# Reading a minibinder interface on the acetylase RimI

The target is the ribosomal protein S18 acetylase RimI from Geodermatophilaceae.

Target sequence: MREESEEPDLRWRTADAADLPFIQVAELDYIRAHEPDQEAAWLAVVDRNRQLWAENLERTTVAEVGGTPVGYGMWAVLEGVATVVTLHVAPAHRRSGLGRRLLDTVGDDARRSGHDVLALGVHRENPARHLYESAGFTLTGEDGDYLLFRRDLDG

Starting minibinder sequence: MKSFKEILFEFVEKKGILEAKNPEEQFDKLAELVKNPKFKEALKKNGLEPSFFQAIRVFFGSIEVIQ

Structure prediction before any mutation:
Amino acid sequence: MREESEEPDLRWRTADAADLPFIQVAELDYIRAHEPDQEAAWLAVVDRNRQLWAENLERTTVAEVGGTPVGYGMWAVLEGVATVVTLHVAPAHRRSGLGRRLLDTVGDDARRSGHDVLALGVHRENPARHLYESAGFTLTGEDGDYLLFRRDLDG
Amino acid sequence: MKSFKEILFEFVEKKGILEAKNPEEQFDKLAELVKNPKFKEALKKNGLEPSFFQAIRVFFGSIEVIQ
């Protein structure tokens, strides 16, 4: 099931239940690093979040380097539109093009599932917006402090 | 004073969103929740603004690529 990458060691696969600990650690590490005041609230609902991740594993792509998970991207249908709901790259692999590759792989999965558009929201202060713009996403609106982007998948 | 996450999950539980049978139903209910006047008022009382993508981020524990 793995797709060979042009870059050595990089492989893609659909997530399964064995990936839930990796996802949970990555999500907790993010909270601790960037939103430490939210840790207690996050822990209070973590069992519910884990169940939600479990229900979306079939729409989750895991990136592996040398057999080790180093990132994931998850999409879901929100009001009829395929939408990226989480995207993670392990710190050691950032600035290596992996985020772009994850977006492309998530888009390919959504396209194979019958979708012609991929959407996402990003906080207006998050520099990741530049990644999305370079990946062919265009700004379509705003939602509070979030910028809304979409990309056509027919290309 | 309550956080966005605390308020969100109080309403998520009240609306039965976690008992939905599939992710699409969960997201439809979440989108409807963000538009709910009582939810908006609870956020306002705590100095917070409604946002669907913030709700998605909080509901999923969403991580955006930092770089």

All structures and binding effects described here are predicted by calculation rather than measured.

## The start of helix 4 and its neighbors

Problem 1. The starting binder is the template. Its S51, just before helix 4, hydrogen-bonds to target D143, while F53 rests against target T83, L120, G121, Y146 and L148. What does S51D/F53I do?

Solution. Computed binding goes down sharply, and no reliable pose emerges. Aspartate probably repels D143 where serine could donate a hydrogen bond, though isoleucine may share the blame. The template stays.

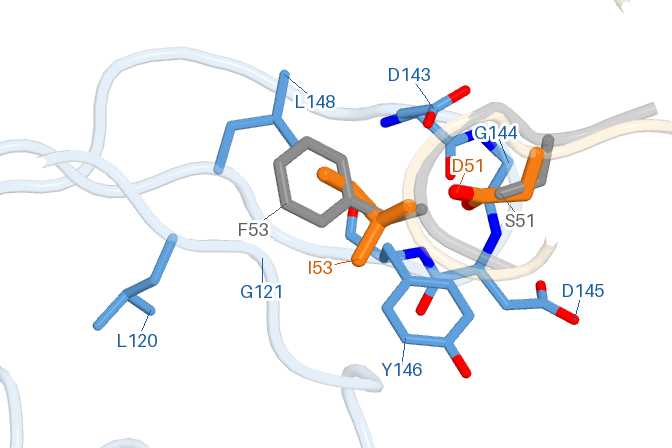
S51D/F53I laid onto the earlier pose near target D143, Y146 and L148, with old side chains gray, new ones orange and target residues blue. The close-ups each come from a single predicted structure, whose polar contacts are dashed; the text follows the consensus of the predictions, so the two can differ.

Problem 2. Binder F27, in helix 2, lies against target A76, L78 and V85. Terminal Q67 touches target R94 and R95. How does F27L/Q67F fare?

Solution. Predicted affinity holds level, and the template stays. L27 keeps only L78, while F67 reaches target A128 and L131, so lost and gained packing may cancel.

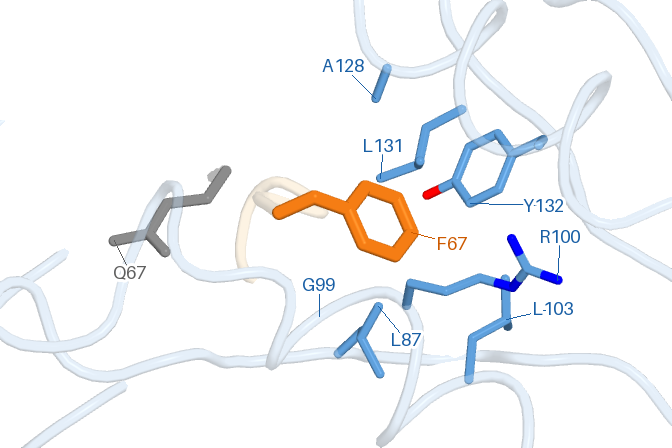
Q67F near target A128 and L131, with the old binder laid onto the new pose.

Problem 3. Binder K35, in helix 2, forms a salt bridge with target E79, and F53 covers the patch around target Y146. What follows from K35Q/F53L?

Solution. Computed binding is essentially unchanged, so neither replacement is kept. The bridge disappears and the pose shifts, but L53 still meets target G121, Y146 and L148. Both the bridge and the ring seem dispensable.

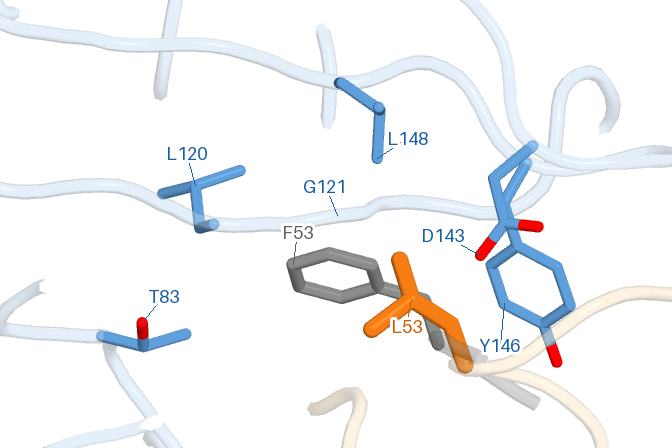
F53L beside target G121, Y146 and L148.

Problem 4. Binder F27 and F53 cover the patches around target L78 and Y146, respectively. What happens with the larger rings of F27Y/F53W?

Solution. The calculation shows no clear preference, and the template stays. Y27 hydrogen-bonds to target N56, and W53 adds packing against target D143. Both sites apparently have room for bulk without rewarding it.

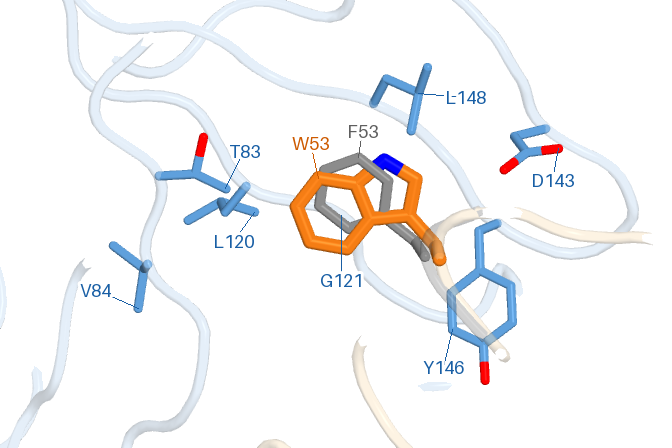
F53W among target L120, D143, Y146 and L148.

Problem 5. Binder E6, in helix 1, has no lasting target contact, whereas F53 sits against target Y146 and its neighbors. What is the effect of E6R/F53M?

Solution. Predicted affinity stays about the same, and the template is retained. R6 finds no partner. In a shifted pose, M53 keeps target G121 and Y146 and its backbone bond to D143, suggesting that a flexible hydrophobic side chain suffices.

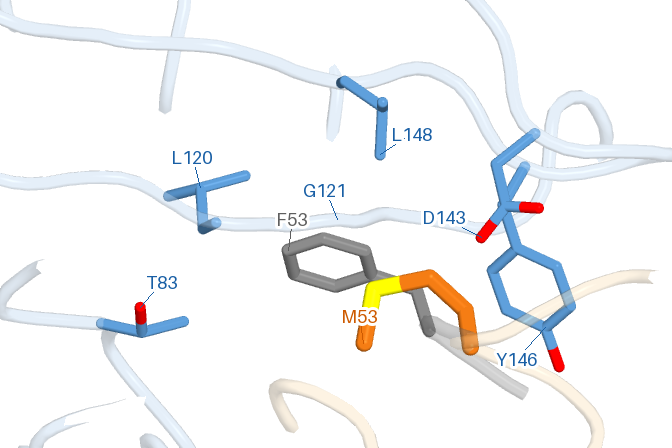
F53M near target G121, D143 and Y146.

## The C-terminal loop

Problem 6. Binder F9, in helix 1, leans on target V45, and loop residue I63 grazes target T86 and L87. How does F9L/I63W compare?

Solution. The pair is predicted to stabilize the complex, and this design becomes the template. L9 has no stable contact and W63 only brushes target V85. The pose shifts, however, bringing binder P23, F27 and F59 to target Q51, L52 and R48, respectively. That reseating may explain the gain, which neither replacement can claim alone.

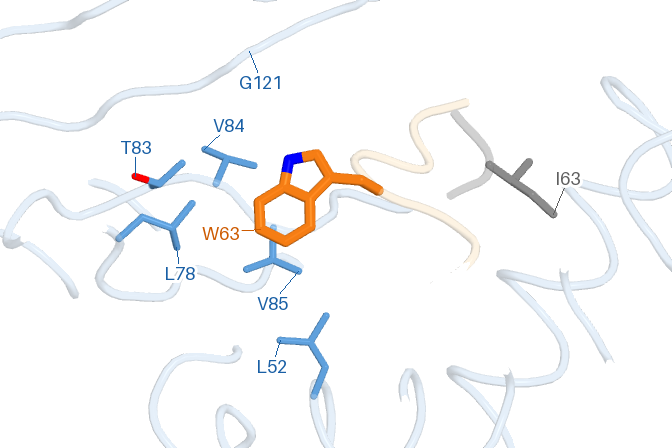
I63W near target V85, with the old binder laid onto the new pose.

Problem 7. In the new template, E64 and V65 form backbone hydrogen bonds with target V85 and L87, and touch target V122 and Y30. What does E64I/V65I do?

Solution. Computed binding hardly moves, so the template stays. Both isoleucines merely skim the target, and binder I66 leaves target Y132. The contacts do not explain why these losses cost so little.

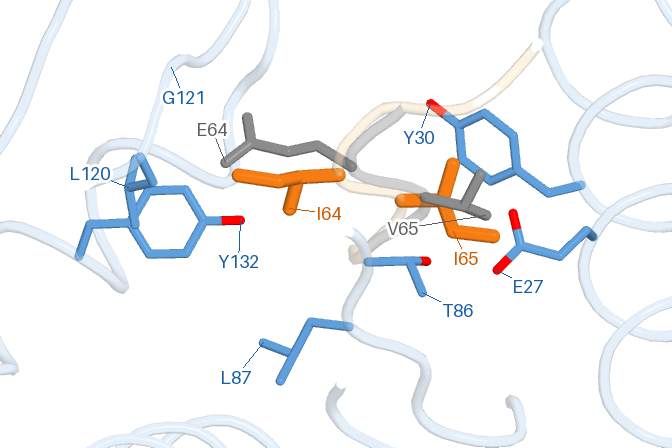
E64I/V65I near target Y30, T86 and L87.

Problem 8. Binder F52, in helix 4, covers target L78, and E64 pairs with the backbone of target V85. Which way does F52A/E64Q move the prediction?

Solution. Predicted affinity falls, and both replacements are dropped. A52 retains a backbone bond to target D143 but cannot reach L78, while Q64 moves to target Y30 and T86. Lost hydrophobic cover is a plausible cause, although the loop also changes.

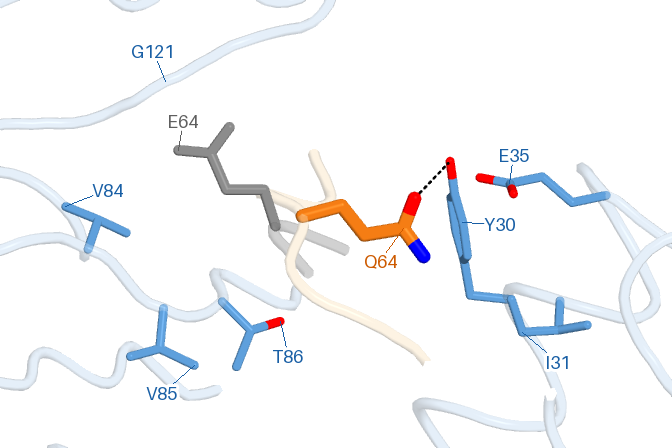
E64Q near target Y30 and T86.

Problem 9. Binder W63 lightly touches target V85, whose backbone pairs with binder E64. What comes of W63I/E64D?

Solution. This design is disfavored by the calculation, and the template stays. I63 meets target L87 and Y132, and D64 forms a salt bridge with target R94. Yet the pose shifts, breaking helix 2 contacts with target Q51, L52 and E79. Those losses may outweigh the local gains.

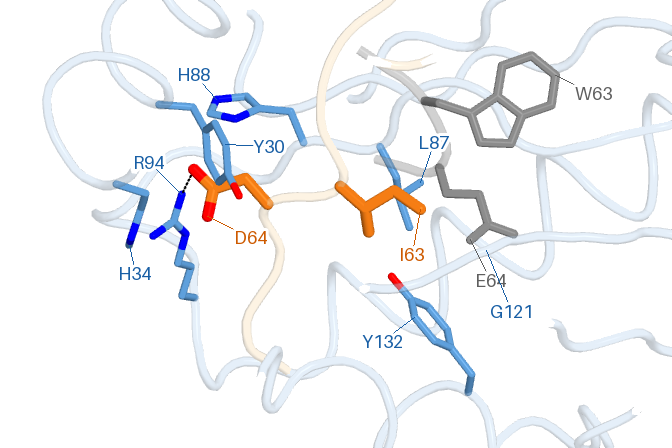
W63I/E64D near target L87, R94 and Y132, with the old binder laid onto the new pose.

## Helix 2, helix 4 and the adjoining loops

Problem 10. Binder E24, in helix 2, grazes target V77, and loop residue S62 hydrogen-bonds to target N49. What is expected of E24L/S62D?

Solution. Predicted affinity falls steeply, with no dependable pose, and the template stays. D62 would bring negative charge near target E27 and E35, a possible cause, but the loss of E24 may also matter.

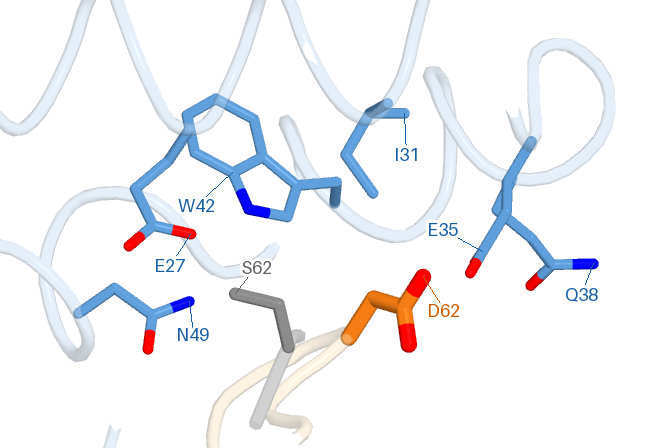
S62D near target E27, E35 and N49.

Problem 11. Binder E24 makes only slight contact with target V77, as does loop residue P50 with target D143 and G144. How does E24W/P50G perform?

Solution. The pair is predicted to destabilize the complex severely and is discarded. The calculation cannot place the binder reliably. Glycine may loosen the approach to helix 4, or E24 may matter more than its contacts suggest, since both designs that replace it lose their pose.

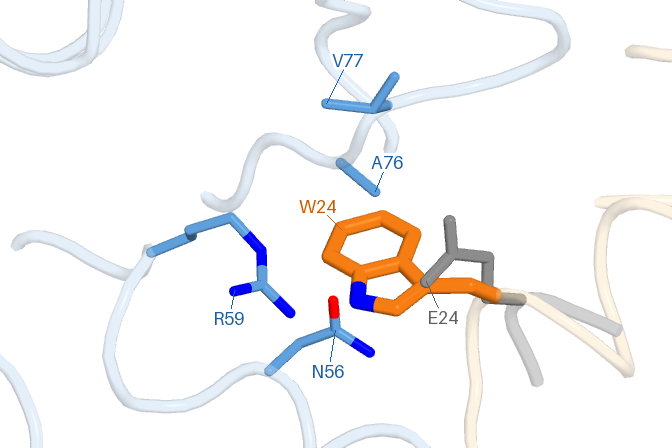
E24W near target N56, R59 and V77.

Problem 12. Binder F60, in helix 4, lies against target R48 and L52. V65 touches target Y30 and pairs with the backbone of target L87. What does F60R/V65R do?

Solution. Computed binding goes down drastically, leaving no trustworthy pose, and the template stays. Long, charged side chains probably suit these hydrophobic contacts poorly, and R60 could repel R48.

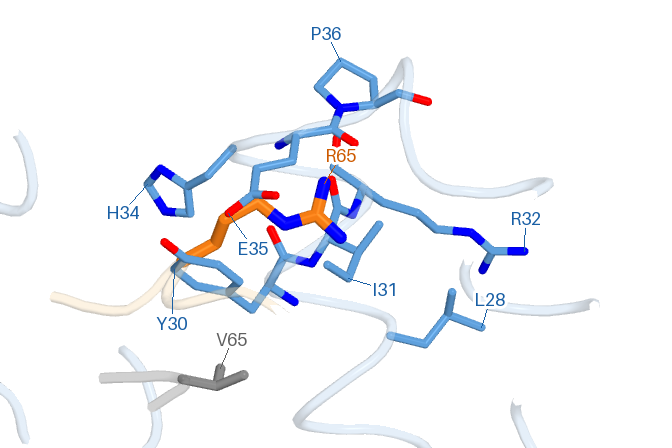
V65R laid onto the earlier pose near target Y30, I31 and E35.

Problem 13. Binder V58, in helix 4, makes no regular target contact, while E64 touches target V122 and bonds to target V85. What results from V58D/E64A?

Solution. Predicted affinity rises, making this design the template. D58 remains unengaged and A64 settles against target Y30. Binder S62 trades target N49 for E35, and binder Q54 and F60 gain packing on target Y146 and N49. A small, uncharged residue at 64 may let the loop fit better, though D58 could contribute indirectly.

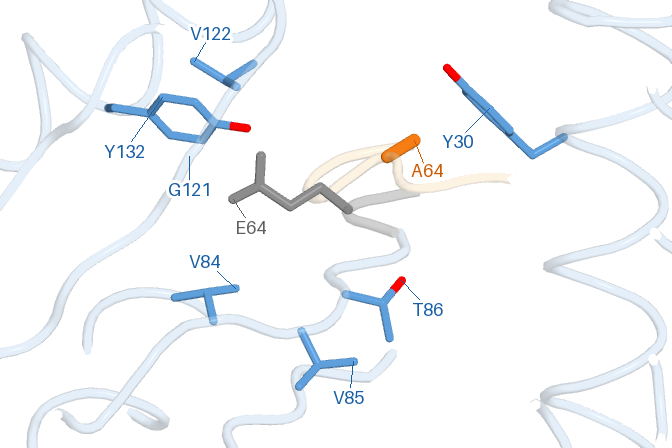
E64A near target Y30, V85 and V122.

Problem 14. Binder F52 covers target L78. Q67 now hydrogen-bonds to target E27, T86 and H88 and, through its backbone, to L87 and R94. How does F52L/Q67H fare?

Solution. Computed binding goes down, and the template stays. L52 keeps the contacts of phenylalanine, but H67 retains only the bond to R94. The lost terminal network is a likely cost, although either replacement could trigger it.

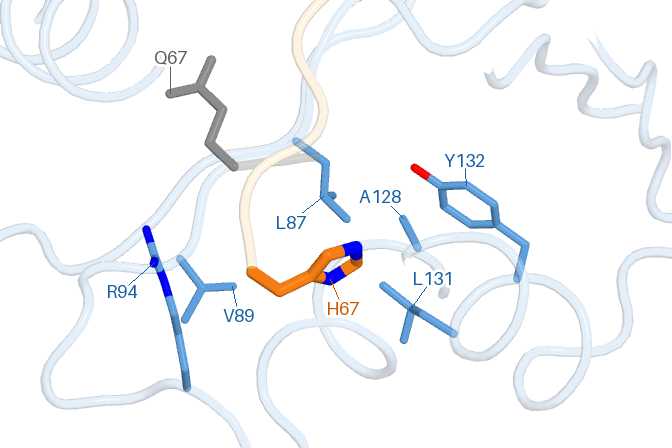
Q67H near target L87 and R94, with the old binder laid onto the new pose.

Problem 15. Binder P23, in helix 2, rests on target Q51, L52 and E55, and F53 on target G121, Y146 and L148. What happens with P23N/F53D?

Solution. The replacements are predicted to destabilize the complex and are not kept. N23 gains hydrogen bonds to E55, but D53 loses G121 and L148 and sits close to target D143. Repulsion and lost packing probably dominate, consistent with the tolerance for leucine, methionine and tryptophan at 53.

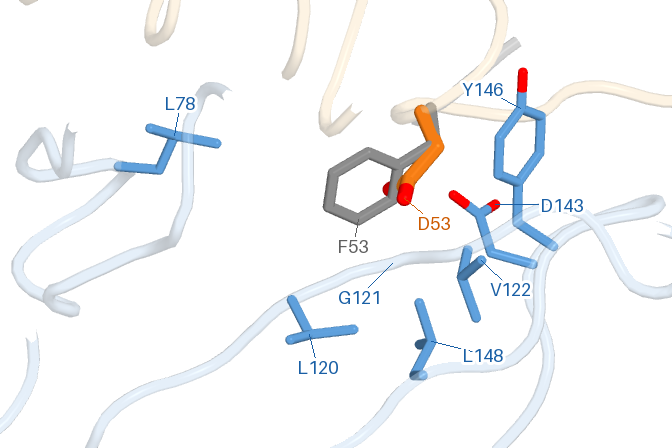
F53D near target D143, Y146 and L148.

## The terminal residues and their partners

Problem 16. Binder P50 brushes target D143 and G144, while Q67 hydrogen-bonds to target E27, T86 and H88. What does P50Q/Q67F do?

Solution. The design is strongly disfavored by the calculation, and the template stays. Q50 only grazes D143. The pose shifts, F67 swaps the polar network for target L131, and binder I66 leaves target L87 and A128. Phenylalanine was tolerated in design 2, before this network existed, but losing proline may also hurt.

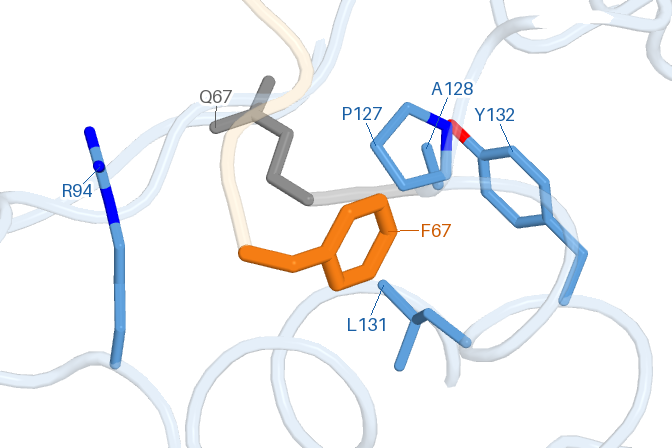
Q67F near target L131, with the old binder laid onto the new pose.

Problem 17. Binder loop residue E49 skims target G144, and I66 nestles among target L87, A128, L131 and Y132. How does E49Y/I66K compare?

Solution. Predicted affinity falls, so the template stays. Y49 finds no partner. K66 leaves the hydrophobic patch to touch target Y30 and form a salt bridge with target E27, which loses its bond to binder Q67. The bridge apparently cannot repay these losses.

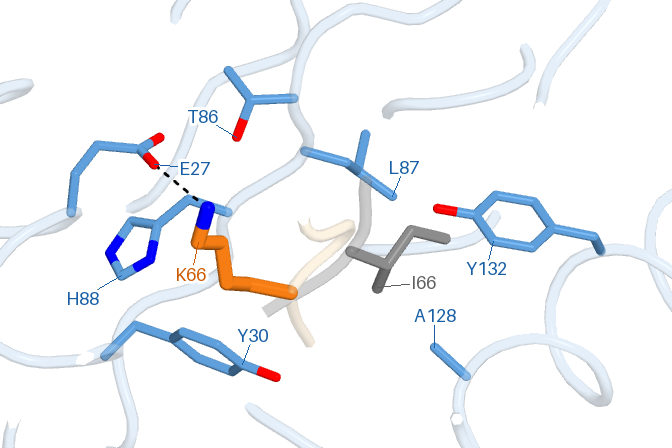
I66K near target E27, Y30 and Y132.

Problem 18. Binder P23 contacts target Q51, L52 and E55, and Q67 bonds to target E27, T86 and H88. What is the outcome of P23A/Q67H?

Solution. Computed binding goes up, and this design becomes the template. A23 keeps L52 and bonds to E55 through its backbone, which has the amide hydrogen that proline lacks. H67 preserves most of the terminal network and adds packing on E27, while binder G61 bonds to target Q38. Histidine behaves differently in design 14, so its value seems to depend on the accompanying replacement.

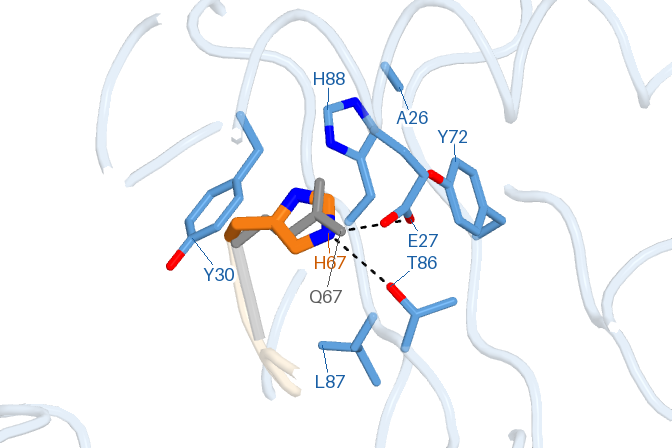
Q67H among target E27, Y30, T86 and H88.

Problem 19. Binder A23 touches target L52 and bonds to target E55, while F52 covers target L78. What follows from A23I/F52M?

Solution. Predicted affinity falls sharply, and the template stays. M52 keeps its predecessor's contacts, but I23 loses the bond and only grazes the target, and binder F60 loses packing on target R48 and N49. The branched isoleucine may disturb the seating of helix 2. However, every design that replaces F52 also does worse.

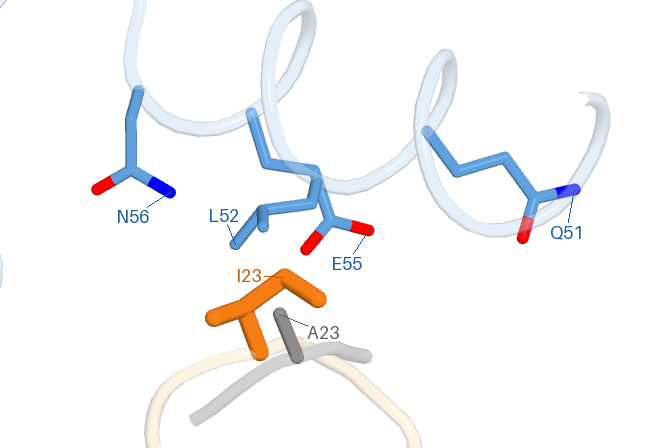
A23I near target L52, E55 and N56.

## What the target wants

Design 18 is the best overall, carrying F9L/P23A/V58D/I63W/E64A/Q67H. Its modelled interface is confident, and its predicted affinity is far above that of the starting binder.

Its sequence: MKSFKEILLEFVEKKGILEAKNAEEQFDKLAELVKNPKFKEALKKNGLEPSFFQAIRDFFGSWAVIH

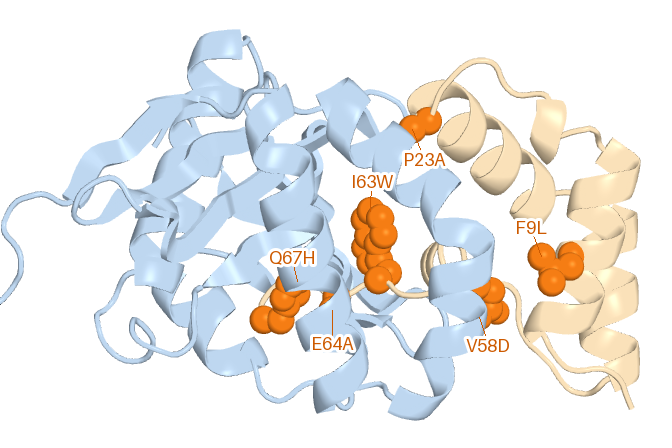
The whole final complex, with the target pale blue, the binder pale orange and side chains that differ from the start as orange spheres.

Because replacements come in pairs, preferences at single positions remain inferences. Around helix 4, the predictions favor binder S51 for hydrogen bonding to target D143, F52 over target L78 and F60 against target R48 and L52. Binder position 53 suits a sizeable hydrophobic side chain facing target Y146. In helix 2, they favor a small residue at 23 with a free backbone amide for target E55, and a hydrophobic one at 27 against target L78.

In the binder's terminal loop, they favor W63 by target V85, a small A64 against target Y30, and hydrophobic V65 and I66 around target Y132. Position 67 suits histidine or glutamine, which can hydrogen-bond to target E27 and T86.

The calculations argue against acidic side chains at binder positions 51, 53 and 62, near the target's own carboxylates, and against basic ones at the hydrophobic positions 60, 65 and 66. They also counsel keeping binder E24 and P50, whose contacts are slight but whose replacement always accompanies a large predicted loss.